Researcher: The target is the bacterial FAD assembly factor SdhE: MSRFHNSYYKVLDLTDLKKKTLWQCRRGLWELDAILTPFVENHFQNLDINQQNLLIKLLSYEDIDIFDILVTKKQVDLDNEMTKLVNLILSKHLETTKESI

The starting minibinder is: SIRERLFRRMIKRTKELFRDYRSENDVREFSEDGQRALRIFNIMERNGDKDPELAIEFYRLVRRLKQQ

The predicted pose of the binder on its target:
């Protein structure tokens, strides 16, 4: 019964998790969409499970708080692992925008 | 202030997201959160976004709907 679905279920879970994560990237502030959506589209599959969970946690924050973390970089009182993820997100965003300054 | 403008932009976008939610779902099937969000949405459409506490409640309701 469930044994035939184990590996197939794992593939569907990853695909569903990426889709759900992309859905969560639709924010109340477009600056956040512009940073988060390309990051998830291009890099979600390269994150380990801990990084994926940290990203889901970040996306659970309210838009003003995410804005302070990613855009204004104000009041960044984050633990070490979340800081590493935020820095990764910002570095990938910088790579995509460095020629458009 | 910058934060007031961010808040207004956030609420405006949240109303757009709720319109999408409403178009994609049957109102008769709305959860308690969905029904409350609809009532607040209608108040805001009738009276404008003049009550910040009501607007933040609406924002949080719509976020919960997205997480379901």
């Amino acid at each position: 019964m469930s044994r035939f679905h184990n590996s197939y279920y794992k593939v569907l879970d990853l695909t569903d998790l990426k889709k759900k994560t992309l859905w969560q990237c639709r924010r109340g502030l477009w600056e956040l969409d512009a940073i988060l959506t390309p990051f998830v589209e291009n890099h979600f599959q390269n994150l380990d499970i801990n990084q994926q969970n940290l990203l889901i946690k970040l996306l659970s924050y309210e838009d003003i708080d995410i804005f302070d973390i990613l855009v204004t970089k104000k009041q960044v009182d984050l633990d070490n692992e979340m800081t590493k993820l935020v820095n990764l997100i910002l570095s990938k965003h910088l790579e995509t925008t460095k020629e458009s300054i | 202030s910058i934060r007031e403008r961010l808040f207004r932009r956030m609420i405006k976008r949240t109303k757009e997201l709720f319109r999408d939610y409403r178009s994609e779902n049957d109102v008769r099937e709305f959860s308690e959160d969905g029904q409350r969000a609809l009532r607040i949405f209608n108040i805001m459409e009738r009276n404008g976004d003049k009550d910040p506490e009501l607007a933040i409640e609406f924002y949080r309701l719509v976020r919960r709907l997205k997480q379901q």

Modeller: None of these binders has been made or tested; all structures and binding effects are predictions.

Researcher: Can you tell me whether the binder mutations D20L/R63Y damage the interface?

Modeller: Yes, predicted binding suffers. In the starting design, our template, binder Asp20 forms a salt bridge with target Arg26, and binder Arg63 hydrogen-bonds to the backbone of target Ser60. Leucine cannot keep that bridge, which may contribute, but the variant has no reliable pose to inspect.

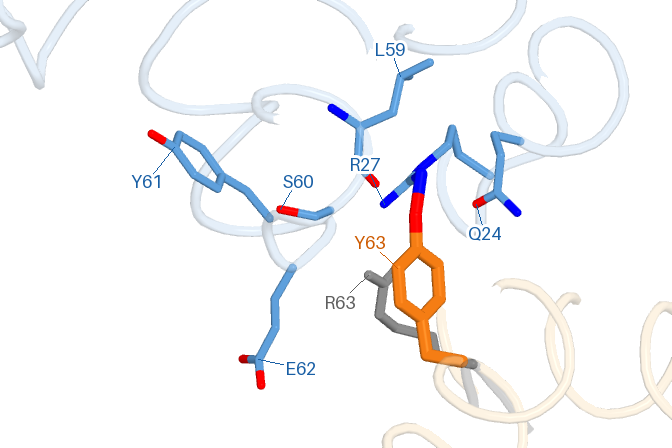
R63Y near target Arg27, Ser60 and Glu62, with the old side chain gray, the new one orange and target residues blue. Throughout, dashed lines are the polar contacts of just the one model drawn; the text goes by what most predictions agree on, which may be fewer bonds.

Researcher: Is the L6F/R63D variant worse at binding than the template?

Modeller: Yes, it is predicted to be far worse. Binder Leu6 nestles against target Leu29, Ile64 and Phe67. Phenylalanine may crowd this hydrophobic patch, and aspartate may repel target Glu62, though the variant's placement is uncertain.

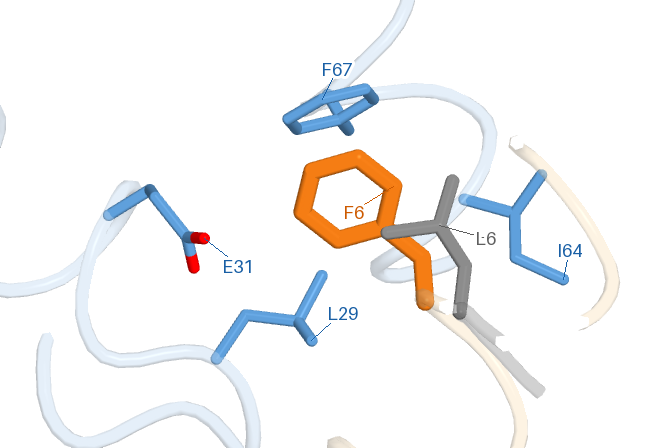
L6F with target Leu29, Ile64 and Phe67.

Researcher: R3L/L6V: good or bad for binding?

Modeller: Bad; computed binding drops sharply. No dependable pose emerges, but leucine cannot reproduce the salt bridge from binder Arg3 to target Asp68, and valine may be too short for the hydrophobic patch.

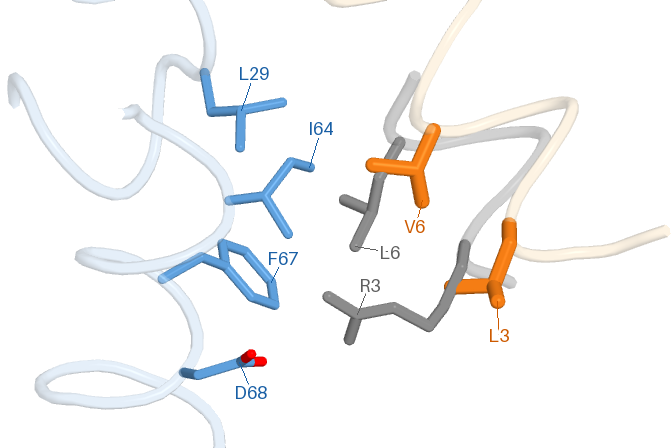
R3L/L6V laid onto the template's pose, with target Leu29, Ile64, Phe67 and Asp68.

Researcher: For L6I/Q67F, which way does binding move?

Modeller: Downward: modelled binding deteriorates, and the pose is unclear. Isoleucine matches leucine's size but branches closer to the backbone, so shape may matter at binder position 6. Binder Gln67 only grazes target Lys20, Gln24 and Ser60, but its replacement could also contribute.

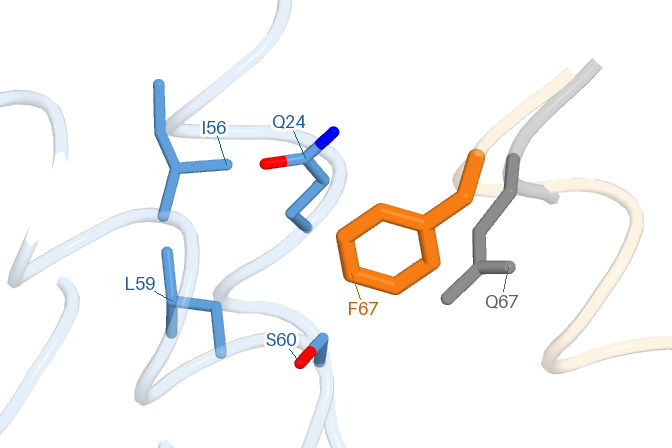
Q67F with target Gln24, Ile56, Leu59 and Ser60.

Researcher: Does L6G/D20I reduce affinity?

Modeller: Yes, it greatly reduces predicted affinity. Glycine offers the hydrophobic patch no side chain, and isoleucine offers target Arg26 no charge. Either could explain why the binder has no well-defined placement.

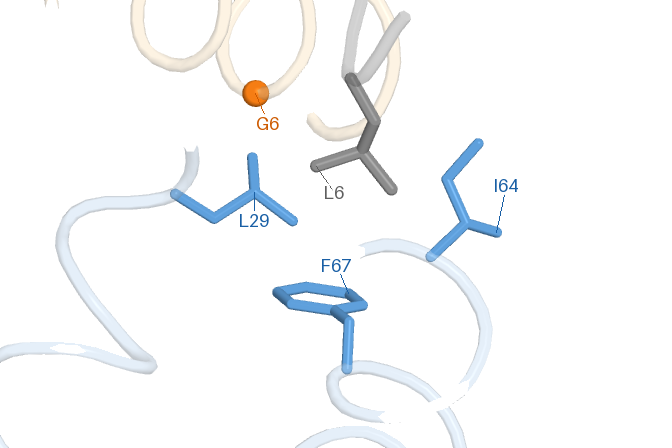
L6G with target Leu29, Ile64 and Phe67.

Researcher: True or false: R9Y/Y59H makes the binder weaker.

Modeller: True, it is expected to be much weaker. Binder Arg9 lies against target Leu29 and pairs with Glu31. Binder Tyr59 rests on target Glu62 and Asp63, hydrogen-bonding to the latter's backbone and side chain. Lost charge and histidine's shorter reach are plausible causes, with no trustworthy pose to confirm them.

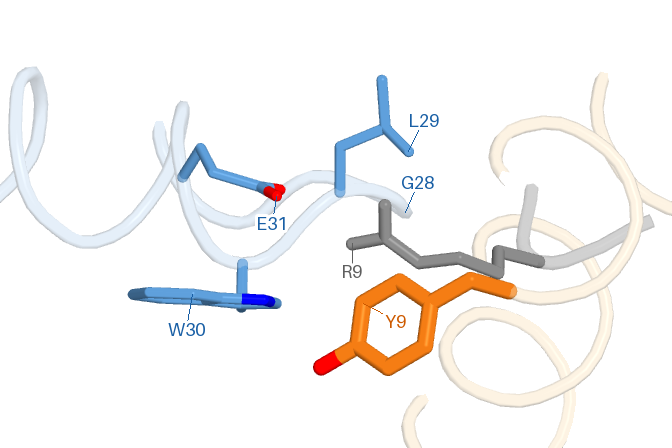
R9Y with target Leu29, Trp30 and Glu31.

Researcher: Would R63D/K66V damage the interface?

Modeller: Yes, predicted binding suffers badly. Binder Lys66 leans on target Trp23 and makes backbone-mediated hydrogen bonds with it and Gln24. Valine may fit poorly there, while aspartate again reverses the charge at binder position 63. The new contacts are uncertain.

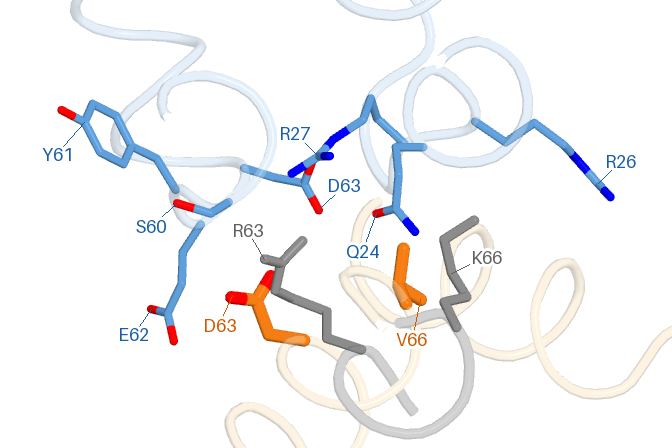
R63D/K66V laid onto the template's pose, near target Gln24, Arg27, Ser60 and Glu62.

Researcher: Is R13N worse at binding than the template?

Modeller: Yes, it is computed to be worse. Despite the like charge of target Arg26 nearby, binder Arg13 hydrogen-bonds to the backbone of target Arg27 and covers Gly28. Asparagine is probably too short to do the same, although its pose is unresolved.

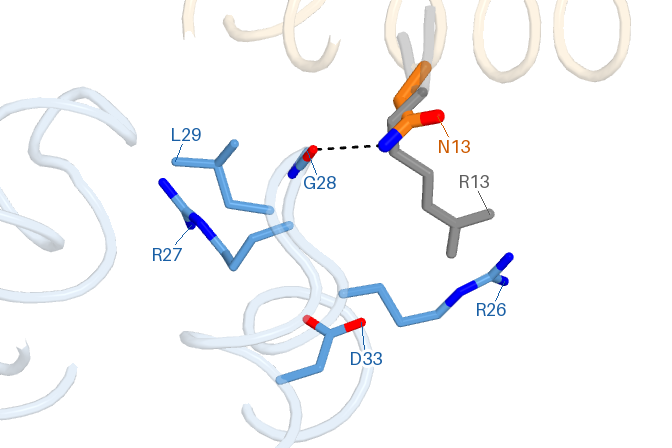
R13N with target Arg26, Arg27, Gly28 and Asp33.

Researcher: Is R9E/L17Y good or bad for binding?

Modeller: Bad; modelled binding falls steeply, leaving no credible pose. Glutamate would turn binder Arg9's attraction to target Glu31 into repulsion. Binder Leu17 only brushes target Arg26, and a bulky tyrosine may add a cost of its own.

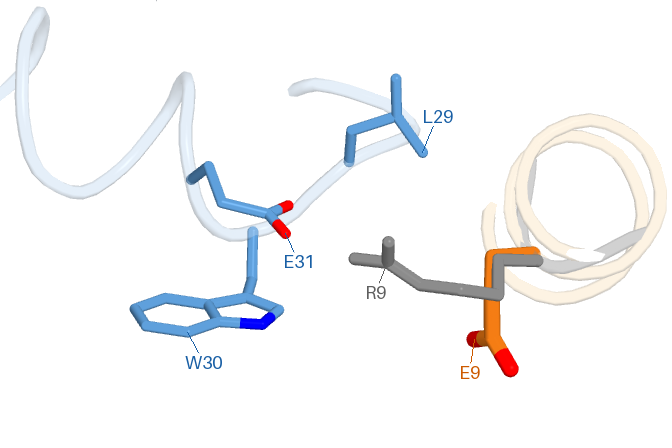
R9E laid onto the template's pose, with target Leu29, Trp30 and Glu31.

Researcher: In which direction does I2E/L17I take binding?

Modeller: Upward: predicted binding improves greatly, and this becomes the template. Binder Ile17 sits firmly against target Arg26, and binder Met10 gains contact with target Leu29. Arginine's hydrocarbon stem can suit a nonpolar neighbour. Binder position 2 makes no lasting contact before or after, so Ile17 seems the likelier cause, but neither mutation appears alone.

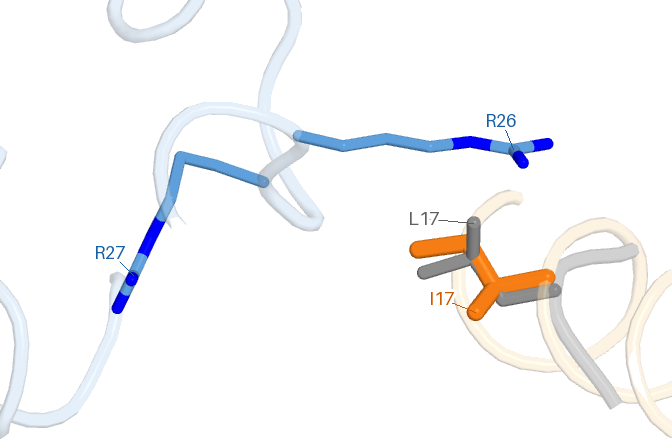
L17I with target Arg26 and Arg27.

Researcher: Does R13N/R22K lower affinity?

Modeller: Yes, expected affinity is far lower. In this template, binder Arg13 bonds to the backbone of target Arg27 and also forms a salt bridge with Asp33. Asparagine reaches only target Gly28, and binder Met10 loses its packing against target Gly28 and Leu29. Binder position 22 stays outside the interface, which points toward R13N.

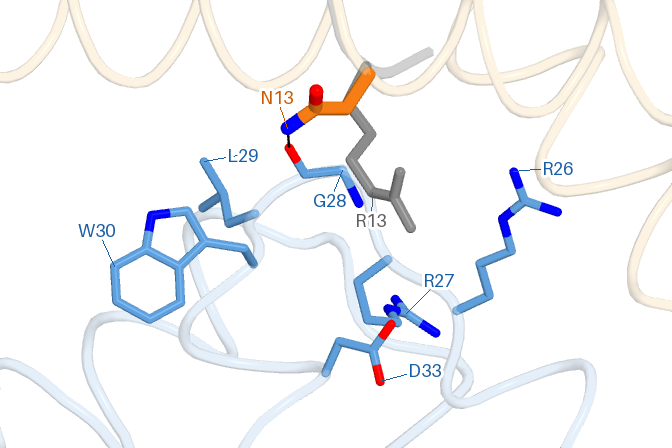
R13N with target Arg27, Gly28, Leu29 and Asp33.

Researcher: True or false: R63N/K66Q weakens binding.

Modeller: False; computed binding barely shifts, so the template stays. Binder Asn63 gives up arginine's salt bridge to target Glu62 and hydrogen bond to Ser60, while binder Gln66 keeps lysine's bonds to the backbone of target Trp23 and Arg26. New packing by binder Ile17, Arg60 and Gln67 may compensate for the losses.

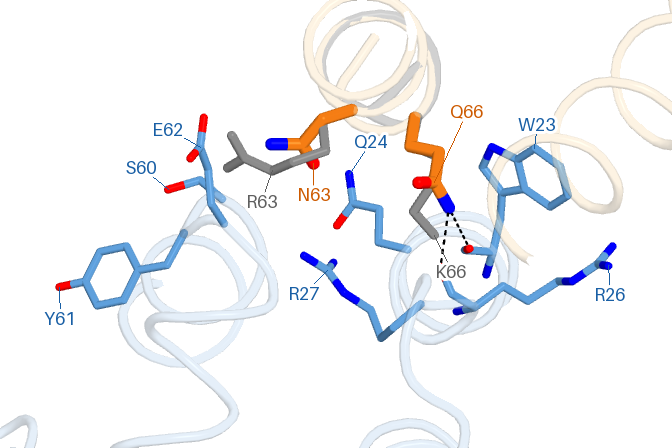
R63N/K66Q, with the old binder laid onto the new pose, near target Trp23, Arg26, Ser60 and Glu62.

Researcher: Can you tell me whether R63L/K66L harms the interface?

Modeller: Yes, predicted binding suffers severely. The binder cannot be placed reliably, but leucine side chains can neither pair with target Glu62 nor hydrogen-bond to the target backbone. This region seems to need polar partners.

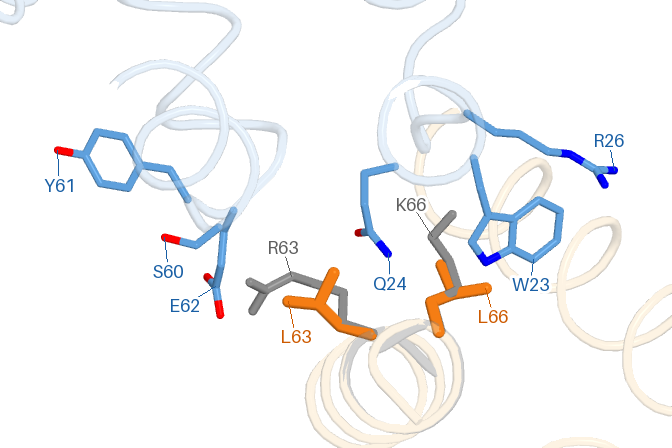
R63L/K66L laid onto the template's pose, with target Trp23, Arg26, Ser60 and Glu62.

Researcher: Is K66Q alone worse than the template?

Modeller: No, its modelled binding is better, and it becomes the template. Glutamine still rests on target Trp23 and bonds to the backbone there and at Arg26, perhaps benefiting from being neutral beside the target's arginines. Binder Ile17 and Arg63 gain packing against target Arg27, and binder Asp20 against target Arg26, although Arg63 lets go of target Ser60 and Glu62. This suggests R63N cancels the benefit in the earlier pair.

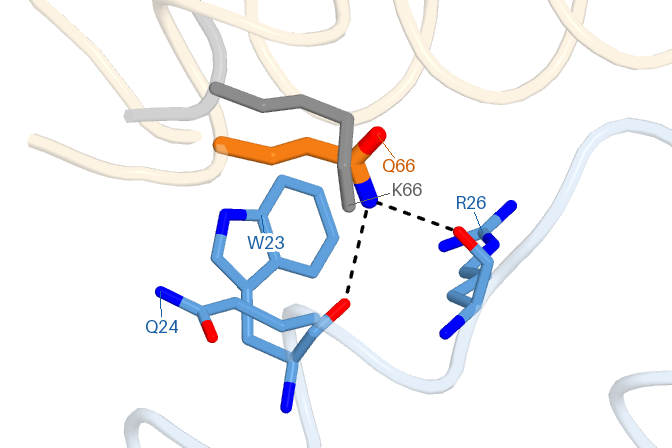
K66Q with target Trp23, Gln24 and Arg26.

Researcher: D20E/V62F: good or bad for binding?

Modeller: Good; predicted affinity rises, and both mutations join the template. Binder Glu20 keeps the salt bridge to target Arg26, though not aspartate's packing. Binder Phe62 reaches target Trp23, where valine has no stable contact, and binder Tyr21 now meets that ring too. This aromatic cluster may explain the gain, but the mutations' effects cannot be separated.

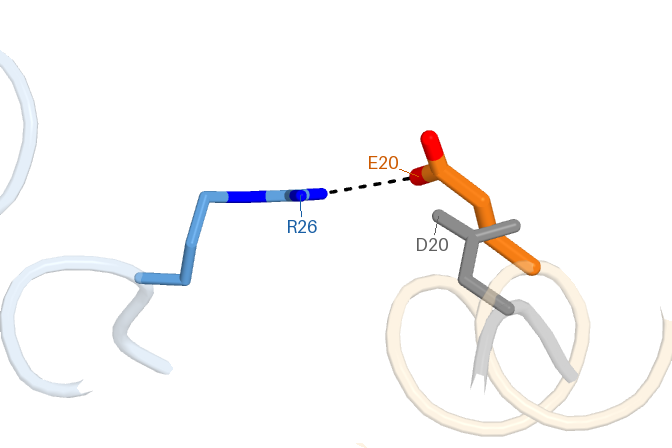
D20E with target Arg26.

Researcher: For Q67W, what is the direction of any change?

Modeller: There is no real change in computed binding, so the template stands. Binder Gln67 touches target Ser60 and hydrogen-bonds through its backbone to target Lys20. Tryptophan drops that bond but spreads across target Gln24, Ile56, Leu59 and Ser60. Binder Arg63 meanwhile leaves target Arg26 and Arg27 for Leu59, so gains and losses may balance.

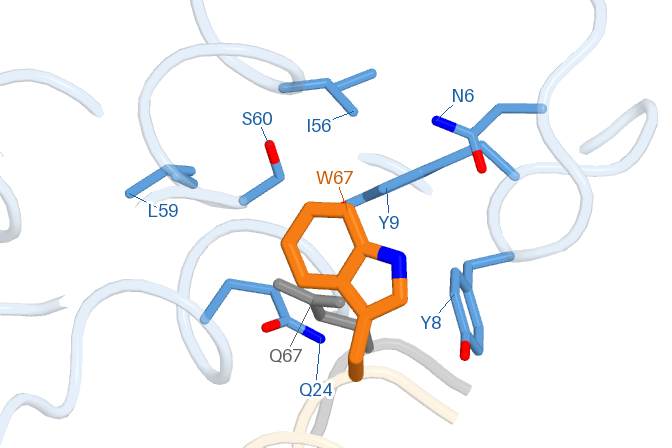
Q67W with target Gln24, Ile56, Leu59 and Ser60.

Researcher: Does R63Y/Q68D reduce affinity?

Modeller: Yes, it reduces predicted affinity. Binder Tyr63 engages target Ser60 and Tyr61, giving up arginine's bond to the backbone of target Arg26 and its packing against Arg27. That trade is the likelier cause, since binder residue 68 only skims target Lys20 either way.

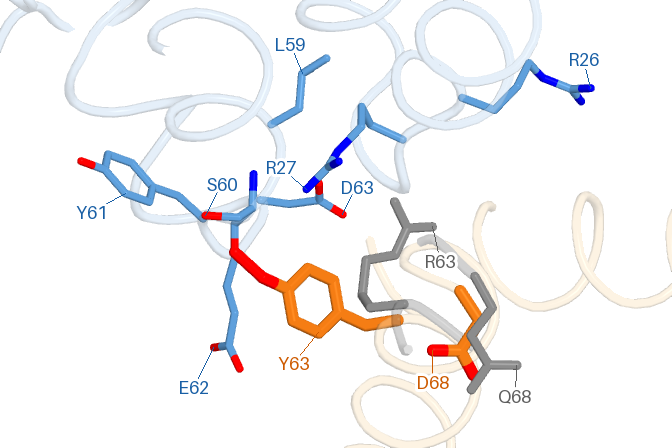
R63Y/Q68D with target Arg26, Arg27, Ser60 and Tyr61.

Researcher: True or false: R13N/R60D gives a weaker binder.

Modeller: True, it is modelled as weaker. Binder Asn13 again holds only target Gly28, losing the Asp33 salt bridge. Binder Asp60 puts a negative charge beside target Glu62, where arginine forms a salt bridge. Both probably contribute.

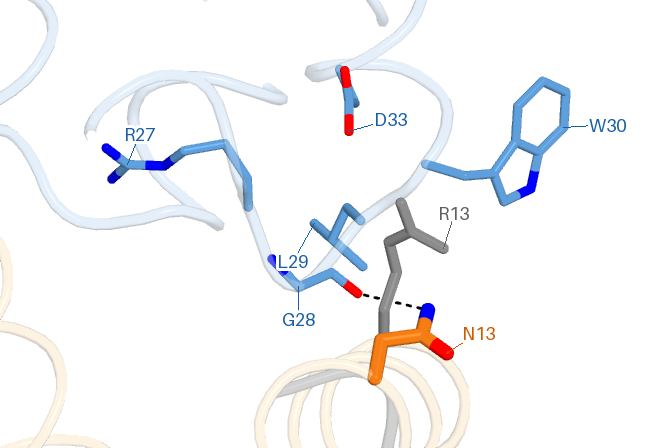
R13N with target Gly28, Leu29, Trp30 and Asp33.

Researcher: Would F7I/T14L damage the interface?

Modeller: Yes, predicted binding suffers greatly. Binder Phe7 presses against target Ile64, which isoleucine scarcely reaches. Binder Leu14 meets target Gly28 more fully than threonine does, but despite new hydrogen bonds elsewhere, binder Met10, Ile17 and Arg60 lose their holds on target Ile64, Arg27 and Glu62, respectively. Either mutation might shift how the binder sits.

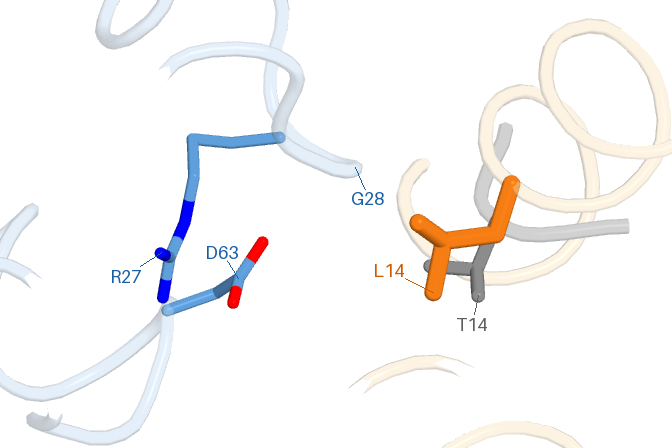
T14L with target Arg27, Gly28 and Asp63.

Researcher: Which design comes out best overall?

Modeller: The one carrying I2E/L17I/D20E/V62F/K66Q, with a confidently modelled interface and far better predicted binding than the start: SERERLFRRMIKRTKEIFREYRSENDVREFSEDGQRALRIFNIMERNGDKDPELAIEFYRLFRRLQQQ

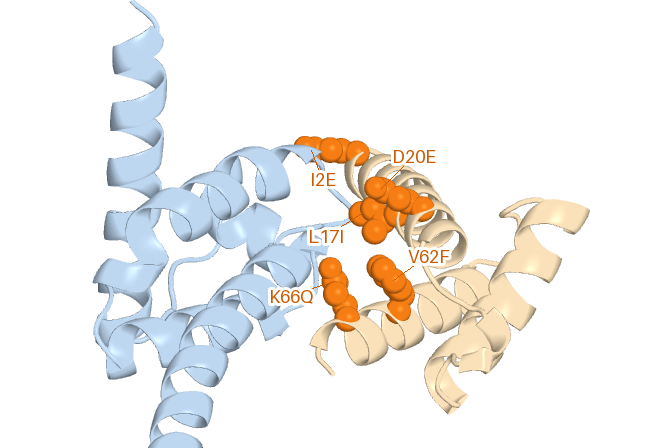
The final complex, with the target pale blue, the binder pale orange and side chains that differ from the start as orange spheres.

Researcher: What does this target want from a binder?

Modeller: On the binder's first helix, the predictions favor hydrophobic Leu6, Phe7 and Met10 over the target patch of Leu29, Ile64 and Phe67. Around it they favor complementary charges: binder Arg3, Arg9 and Arg13 facing target Asp68, Glu31 and Asp33, and an acid at binder position 20 facing target Arg26, with binder Ile17 packed alongside.

On the third helix, they favor binder Tyr59 and Arg60 against the target's acidic Glu62 and Asp63 stretch, binder Arg63 reaching the target backbone, and a neutral hydrogen-bonding glutamine at binder position 66. Aromatic binder residues Phe62 and Tyr21 appear to suit target Trp23.

They disfavor shortening binder Arg13. They also weigh against reshaping binder Leu6 or Phe7, acids at binder positions 9, 60 or 63, and hydrophobic replacements at 20, 63 or 66, though those lessons come from paired mutations and are less certain.